Substitutions in a minibinder against Clostridium perfringens acyl carrier protein

Target, acyl carrier protein from Clostridium perfringens: MFDKLKEIIADKLSVNEDEITMESTFIDDLGADSLDIVELIMALEEELEMEIPDEDAEGFKTVGDVVEYITEHTEK

Starting minibinder: SLSPRMRRTVRRAARIAKRLAAEEGEEEVVEIVENGSDEEVYAFLLAYARRAASEPGRPRLGWRALYEALSQ

The structures here are computed models, and every effect on binding is a prediction drawn from them, not a measurement.

The first variant is R12H+A65Q. In the starting design, binder Arg12 on helix 1 forms salt bridges with target Asp33, Asp36 and Glu39 and rests against Leu35, while binder Ala65 on helix 4 sits against target Ser34. Predicted binding is reduced. The modelled placement is too uncertain to assign new contacts. Histidine is shorter than arginine and mostly neutral, so lost charge pairing is a plausible cause, though Gln65 may contribute.

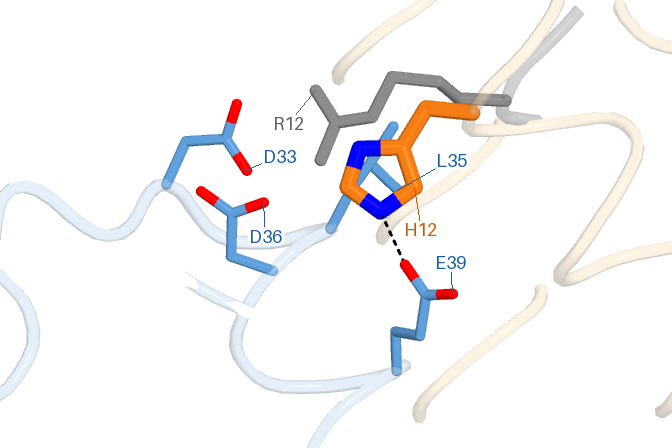
R12H beside target Asp33, Leu35, Asp36 and Glu39, with the old side chain in gray, the new one in orange and target residues in blue. In every panel, a dashed line is a polar contact in that particular model; the text counts only contacts that most of the models share.

R60E reverses a charge on helix 4, where binder Arg60 hydrogen bonds to target Asp54 through its backbone. Predicted binding is essentially unchanged, and the starting sequence remains the working design. Glu60 makes the same hydrogen bond, which probably explains the tolerance, since a backbone contact needs no particular side chain.

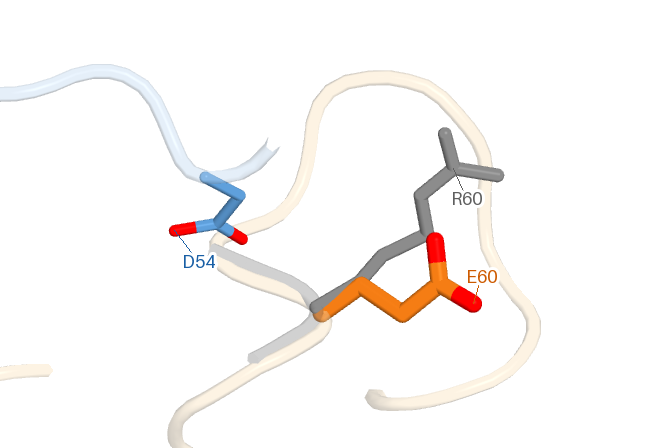
R60E shown with target Asp54.

P59R replaces a binder loop proline that only grazes target Asp54. Predicted affinity increases slightly, and the substitution enters the working design. Arg59 forms a salt bridge with target Glu45, suggesting that a long, positive side chain suits this acidic surface. Elsewhere, binder Leu61 gains contact with target Glu58, and binder Glu23 comes close to the similarly charged target Glu45.

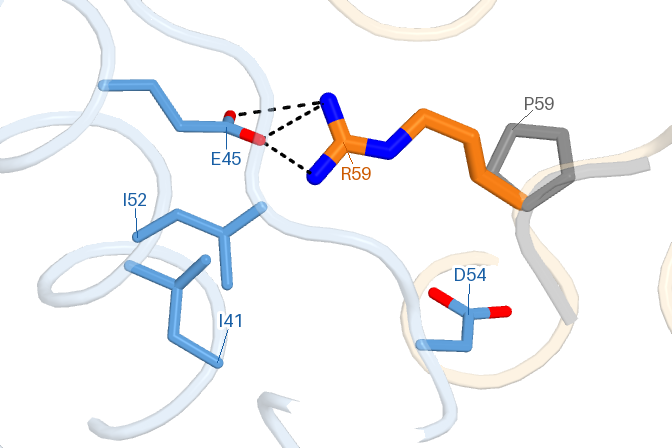
P59R with target Ile41, Glu45, Ile52 and Asp54.

G62A adds a methyl group on helix 4, where binder Gly62 has only marginal contact with target Val38. This leaves predicted binding about the same, and glycine stays. Ala62 settles against Val38, while binder Leu61 loses contact with target Glu58. The added nonpolar surface may be too small to matter.

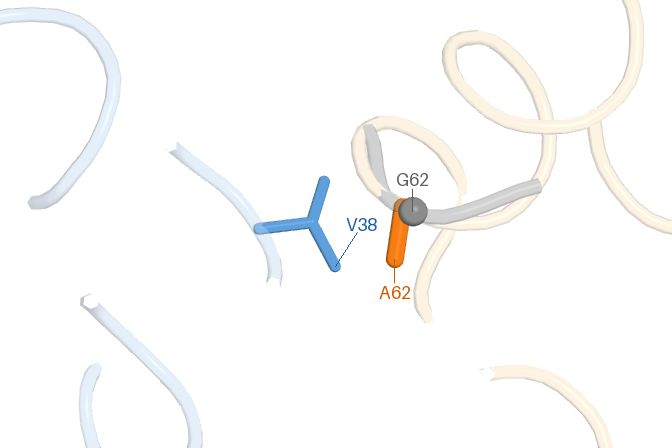
G62A next to target Val38.

In L20V+G62I, both original residues sit at the edge of contact in the working design, binder Leu20 on helix 1 near target Met42 and binder Gly62 near target Val38. Predicted binding is slightly improved, and both substitutions are kept. Val20 still only brushes Met42, but Ile62 lies against both Val38 and Met42. Covering these hydrophobic side chains is a likely source of the gain, although the pair does not isolate it.

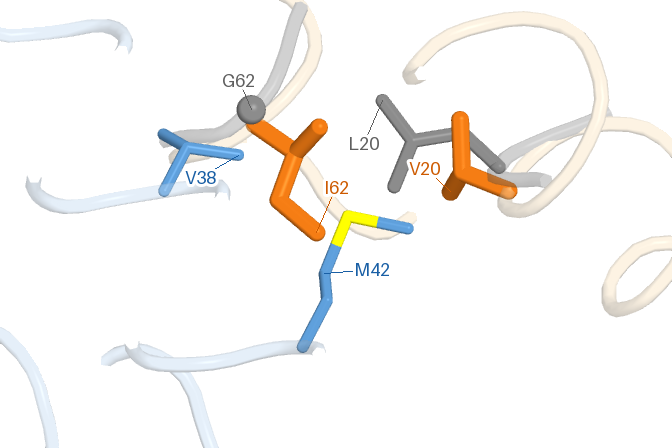
L20V+G62I with target Val38 and Met42.

A65I enlarges a helix 4 alanine that now makes only light contact with target Ser34, Leu35 and Val38. Predicted affinity increases, and Ile65 joins the working design. It fits against Ser34 and Val38, plausibly extending the nonpolar surface beside binder Ile62. Other contacts shift too: binder Val20 meets target Met42 and binder Arg58 pairs with target Glu45, while binder Arg12 loses its salt bridge to target Glu39.

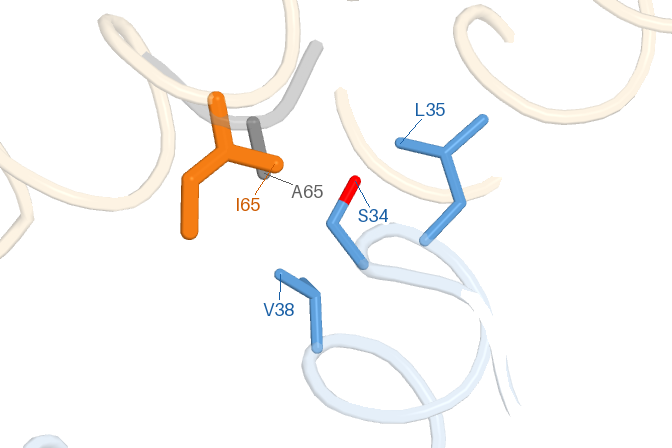
A65I with target Ser34, Leu35 and Val38.

E23L+R59Y+I62A spans helix 1, the loop and helix 4. Binder Glu23 lies near target Glu45, binder Arg59 pairs with that same glutamate, and binder Ile62 covers target Val38 and Met42. Predicted binding is greatly reduced. Leu23 and Tyr59 hardly reach Met42, and Ala62 only skims Val38. Losing both a salt bridge and hydrophobic contact could account for this, but the variant cannot apportion the cost.

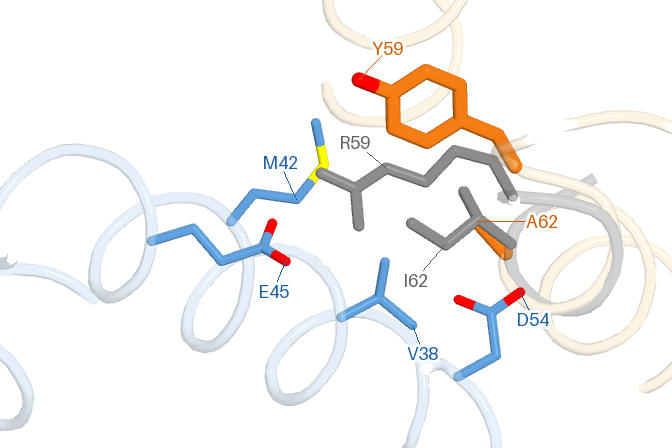
R59Y and I62A with target Val38, Met42, Glu45 and Asp54.

R59Y alone replaces the loop arginine that pairs with target Glu45. Predicted affinity decreases, though less than in the triple variant. Tyr59 finds no stable partner on the target, and neighboring binder Arg58 also loses its salt bridge to Glu45. A neutral aromatic ring appears to be a poor substitute for positive charge here.

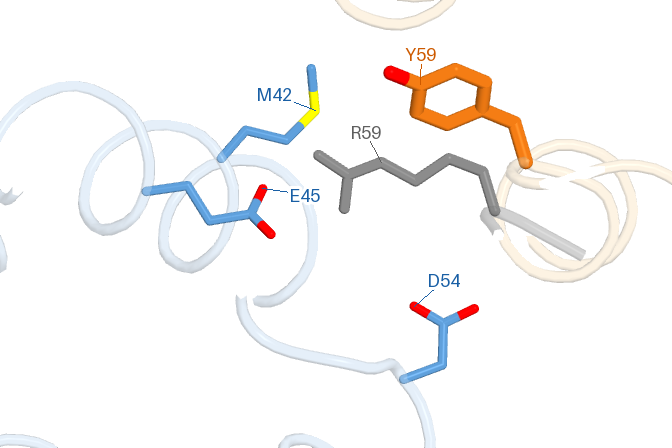
R59Y with target Met42, Glu45 and Asp54.

I32S puts a small polar residue on helix 2, where binder Ile32 has no persistent contact with the target. The variant has reduced predicted binding. Ser32 does not engage the target either, yet the interface rearranges: among other shifts, binder Ile16 trades target Leu35 for Met42, and binder Arg58 loses its pairing with target Glu45. Direct contacts at position 32 offer no explanation. The isoleucine may support the binder's own fold.

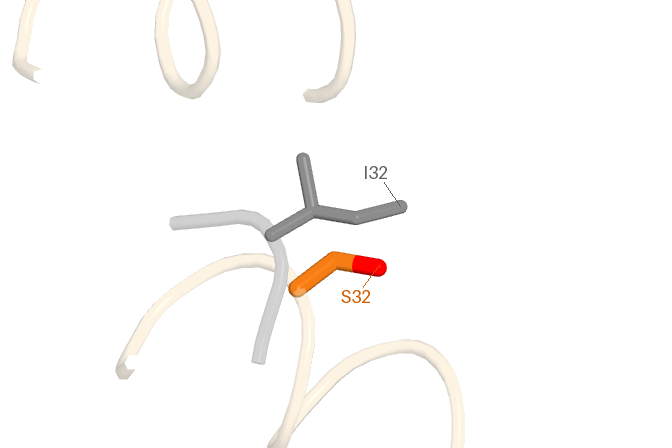
I32S, with no target residue near enough to be drawn.

I62W places a bulky aromatic ring where binder Ile62 meets target Val38 and Met42. A slight decrease in predicted affinity follows. Trp62 keeps both contacts and also reaches target Ile41 and Asp54, so touching more of the target is not sufficient. The rigid ring may fit this patch less comfortably than isoleucine.

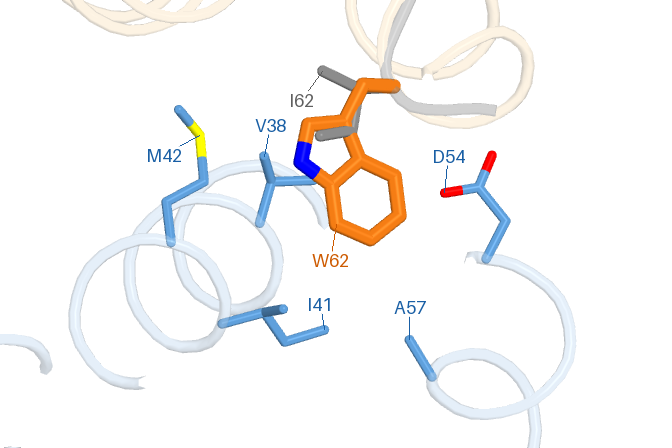
I62W with target Val38, Ile41, Met42, Asp54 and Ala57.

A49S+A52K+R60E changes two helix 3 alanines that make no lasting target contact, along with binder Arg60, which now only brushes target Asp54. Predicted binding is slightly improved, and all three pass into the working design. None of the new residues holds a contact with the target. However, binder Arg58 gains a salt bridge to target Asp54 and a hydrogen bond to the backbone of target Ile52. The benefit may be indirect, through the position of the loop, and cannot be assigned to any one substitution.

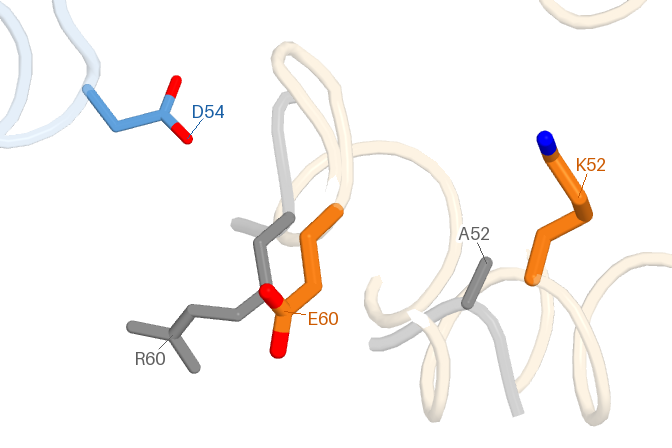
R60E and A52K with target Asp54.

I62D introduces a negative charge where binder Ile62 lies on target Val38 and Met42. Predicted affinity decreases sharply. Asp62 still touches Val38, but it loses Met42 and sits close to target Asp54. A carboxylate is costly to shield from water, and placing it against a nonpolar patch beside another acid probably adds repulsion to that cost.

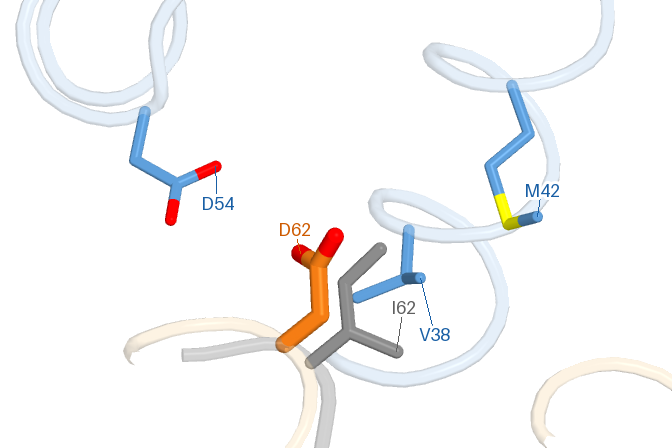
I62D with target Val38, Met42 and Asp54.

The next variant is A47R+R58P. Binder Ala47 on helix 3 has no regular target partner, whereas loop residue Arg58 forms salt bridges with target Glu45, Glu51 and Asp54 and hydrogen bonds to the backbone of Ile52. The reduction in predicted binding is large. Arg47 makes no stable target contact, and Pro58 retains only a glancing one with Asp54. Loss of the arginine's polar network is the likeliest cause, though proline may also reshape the loop and an effect of A47R is not excluded.

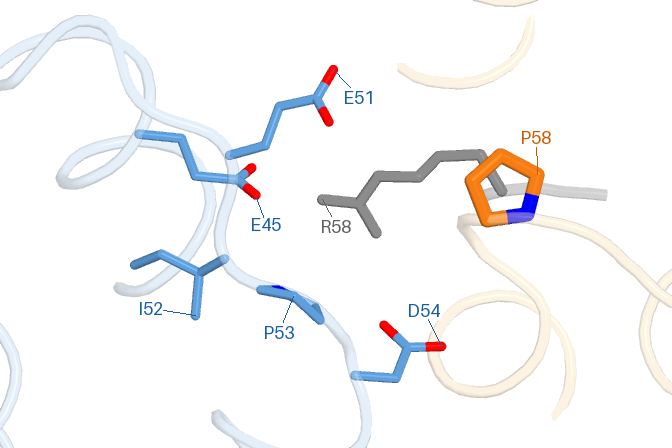
R58P with target Glu45, Glu51, Ile52, Pro53 and Asp54.

V20F+I62A+I65V redistributes hydrophobic bulk. Binder Val20 touches target Met42, binder Ile62 touches target Val38 and Met42, and binder Ile65 touches target Ser34 and Val38. Together the substitutions reduce predicted binding. Phe20 and Val65 keep their predecessors' partners, but Ala62 loses Met42, and binder Arg58 loses its bonds to target Ile52 and Asp54. Smaller side chains on helix 4 may fill the interface less well, with the larger ring at position 20 unable to compensate.

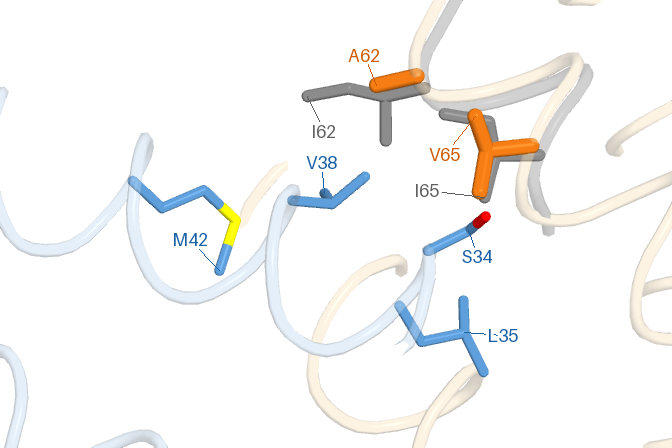
I65V and I62A with target Ser34, Leu35, Val38 and Met42.

R15D+I62M alters binder Arg15 on helix 1, which pairs with target Glu39, and binder Ile62 over target Val38 and Met42. Predicted binding shows no appreciable change, and the working design stays as it is. Asp15 has no consistent target contact, and Met62 rests on Val38. Binder Arg12 picks up a salt bridge to Glu39, which may cushion the charge reversal, while methionine preserves the nonpolar character of position 62.

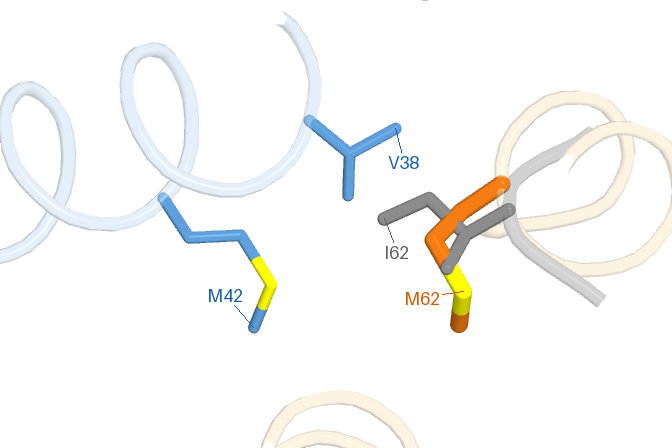
I62M with target Val38 and Met42.

R12L+R15H replaces two helix 1 arginines. Binder Arg12 pairs with target Asp33 and Asp36 and leans on Leu35, and binder Arg15 pairs with target Glu39. Predicted affinity decreases greatly. Leu12 lies against Leu35 and Asp36 without charge pairing, and His15 hydrogen bonds to Glu39. Binder Arg8 and Arg19 form new salt bridges to target Asp33 and Glu39, respectively, but these apparently cannot make up for the original pairings.

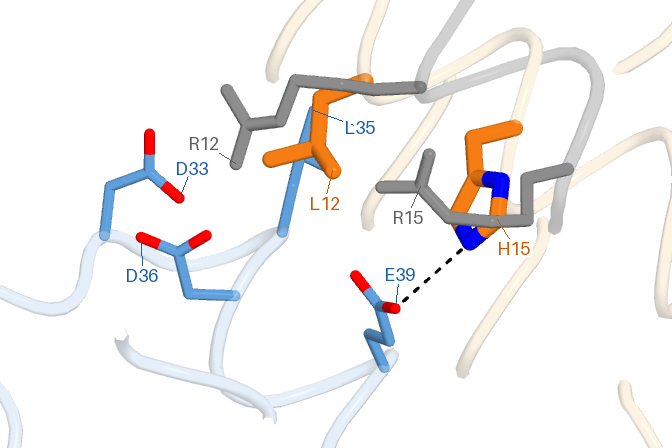
R12L+R15H with target Asp33, Leu35, Asp36 and Glu39.

R58K exchanges one positive side chain for another at the loop position that engages target Glu45, Glu51, Asp54 and the backbone of Ile52. With lysine, predicted binding is reduced. Lys58 keeps only the salt bridge to Glu51, although binder Arg59 now pairs with Asp54. Charge alone seems insufficient, probably because arginine's broad guanidinium group can bond in several directions that lysine's compact amine cannot span.

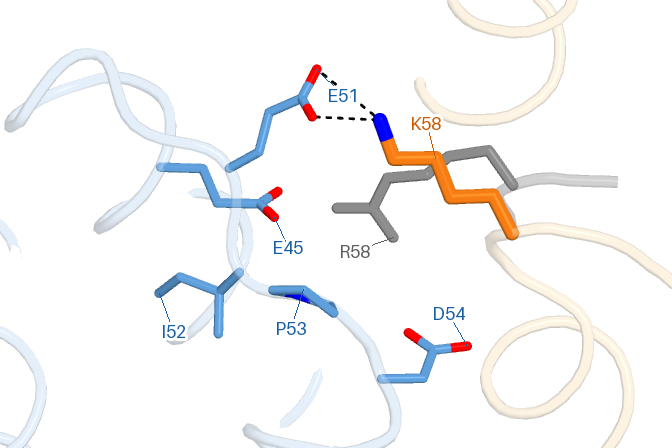
R58K with target Glu45, Glu51, Ile52, Pro53 and Asp54.

E23L removes the helix 1 carboxylate that lies near the like charge of target Glu45. Predicted binding is strongly reduced. Leu23 makes no sustained target contact, and binder Arg58 loses its bonds to target Glu45, Ile52 and Asp54. Although Glu23 looks repulsive in isolation, it may help hold Arg58 or its loop in place. This substitution could also explain much of the loss in E23L+R59Y+I62A.

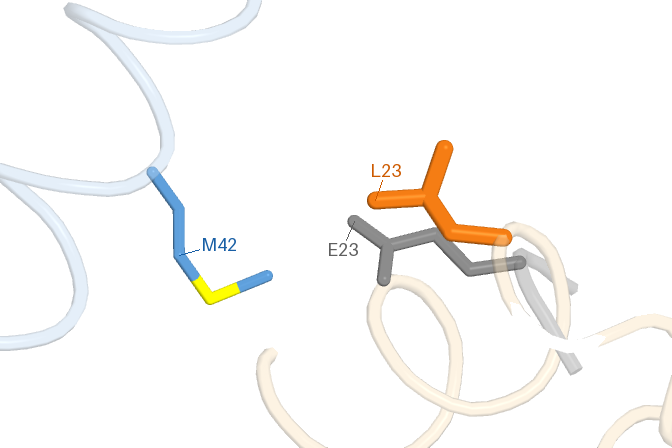
E23L shown with target Met42.

The best design overall is the working design carrying L20V+A49S+A52K+P59R+R60E+G62I+A65I. Its predicted binding is greatly improved over the start, and its interface is modelled with moderate confidence.

Final sequence: SLSPRMRRTVRRAARIAKRVAAEEGEEEVVEIVENGSDEEVYAFLLAYSRRKASEPGRRELIWRILYEALSQ

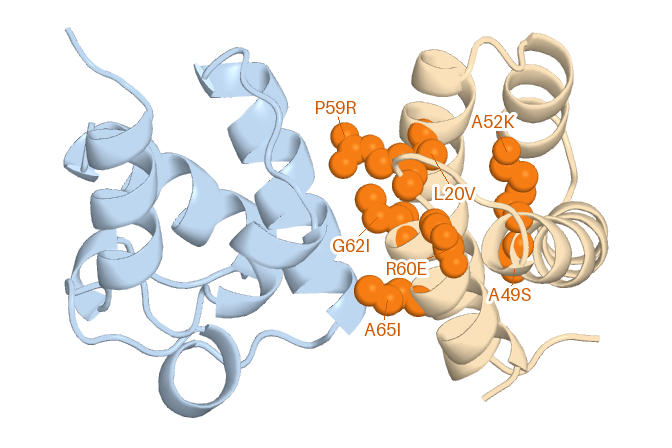
The whole final complex, with the target in pale blue, the binder in pale orange and side chains that differ from the start as orange spheres.

Against this target, the predictions favor a binder that covers the hydrophobic strip of Leu35, Val38 and Met42 and meets the surrounding acids with arginines. Binder Ile16, Val20, Ile62, Ile65 and Ala69 supply the nonpolar surface. Isoleucine is favored over alanine at position 65. At position 62, a medium-sized hydrophobic side chain appears to fit best: tryptophan is slightly disfavored, aspartate is strongly disfavored, and alanine offers no gain over glycine.

On helix 1, the models favor keeping Arg12 against target Asp33 and Asp36, although it is only ever replaced alongside another residue. Binder Arg15 seems more dispensable when Arg12 can reach target Glu39, and binder Arg19 contacts target Met42 and Glu46 but is untested. In the loop, arginine is favored at position 58, facing target Glu45, Glu51, Ile52 and Asp54, and at position 59, facing Glu45. The predictions argue against lysine at 58 and tyrosine at 59, and probably proline at 58 as well. They also favor retaining binder Glu23 and Ile32, whose value is not apparent from their own contacts with the target.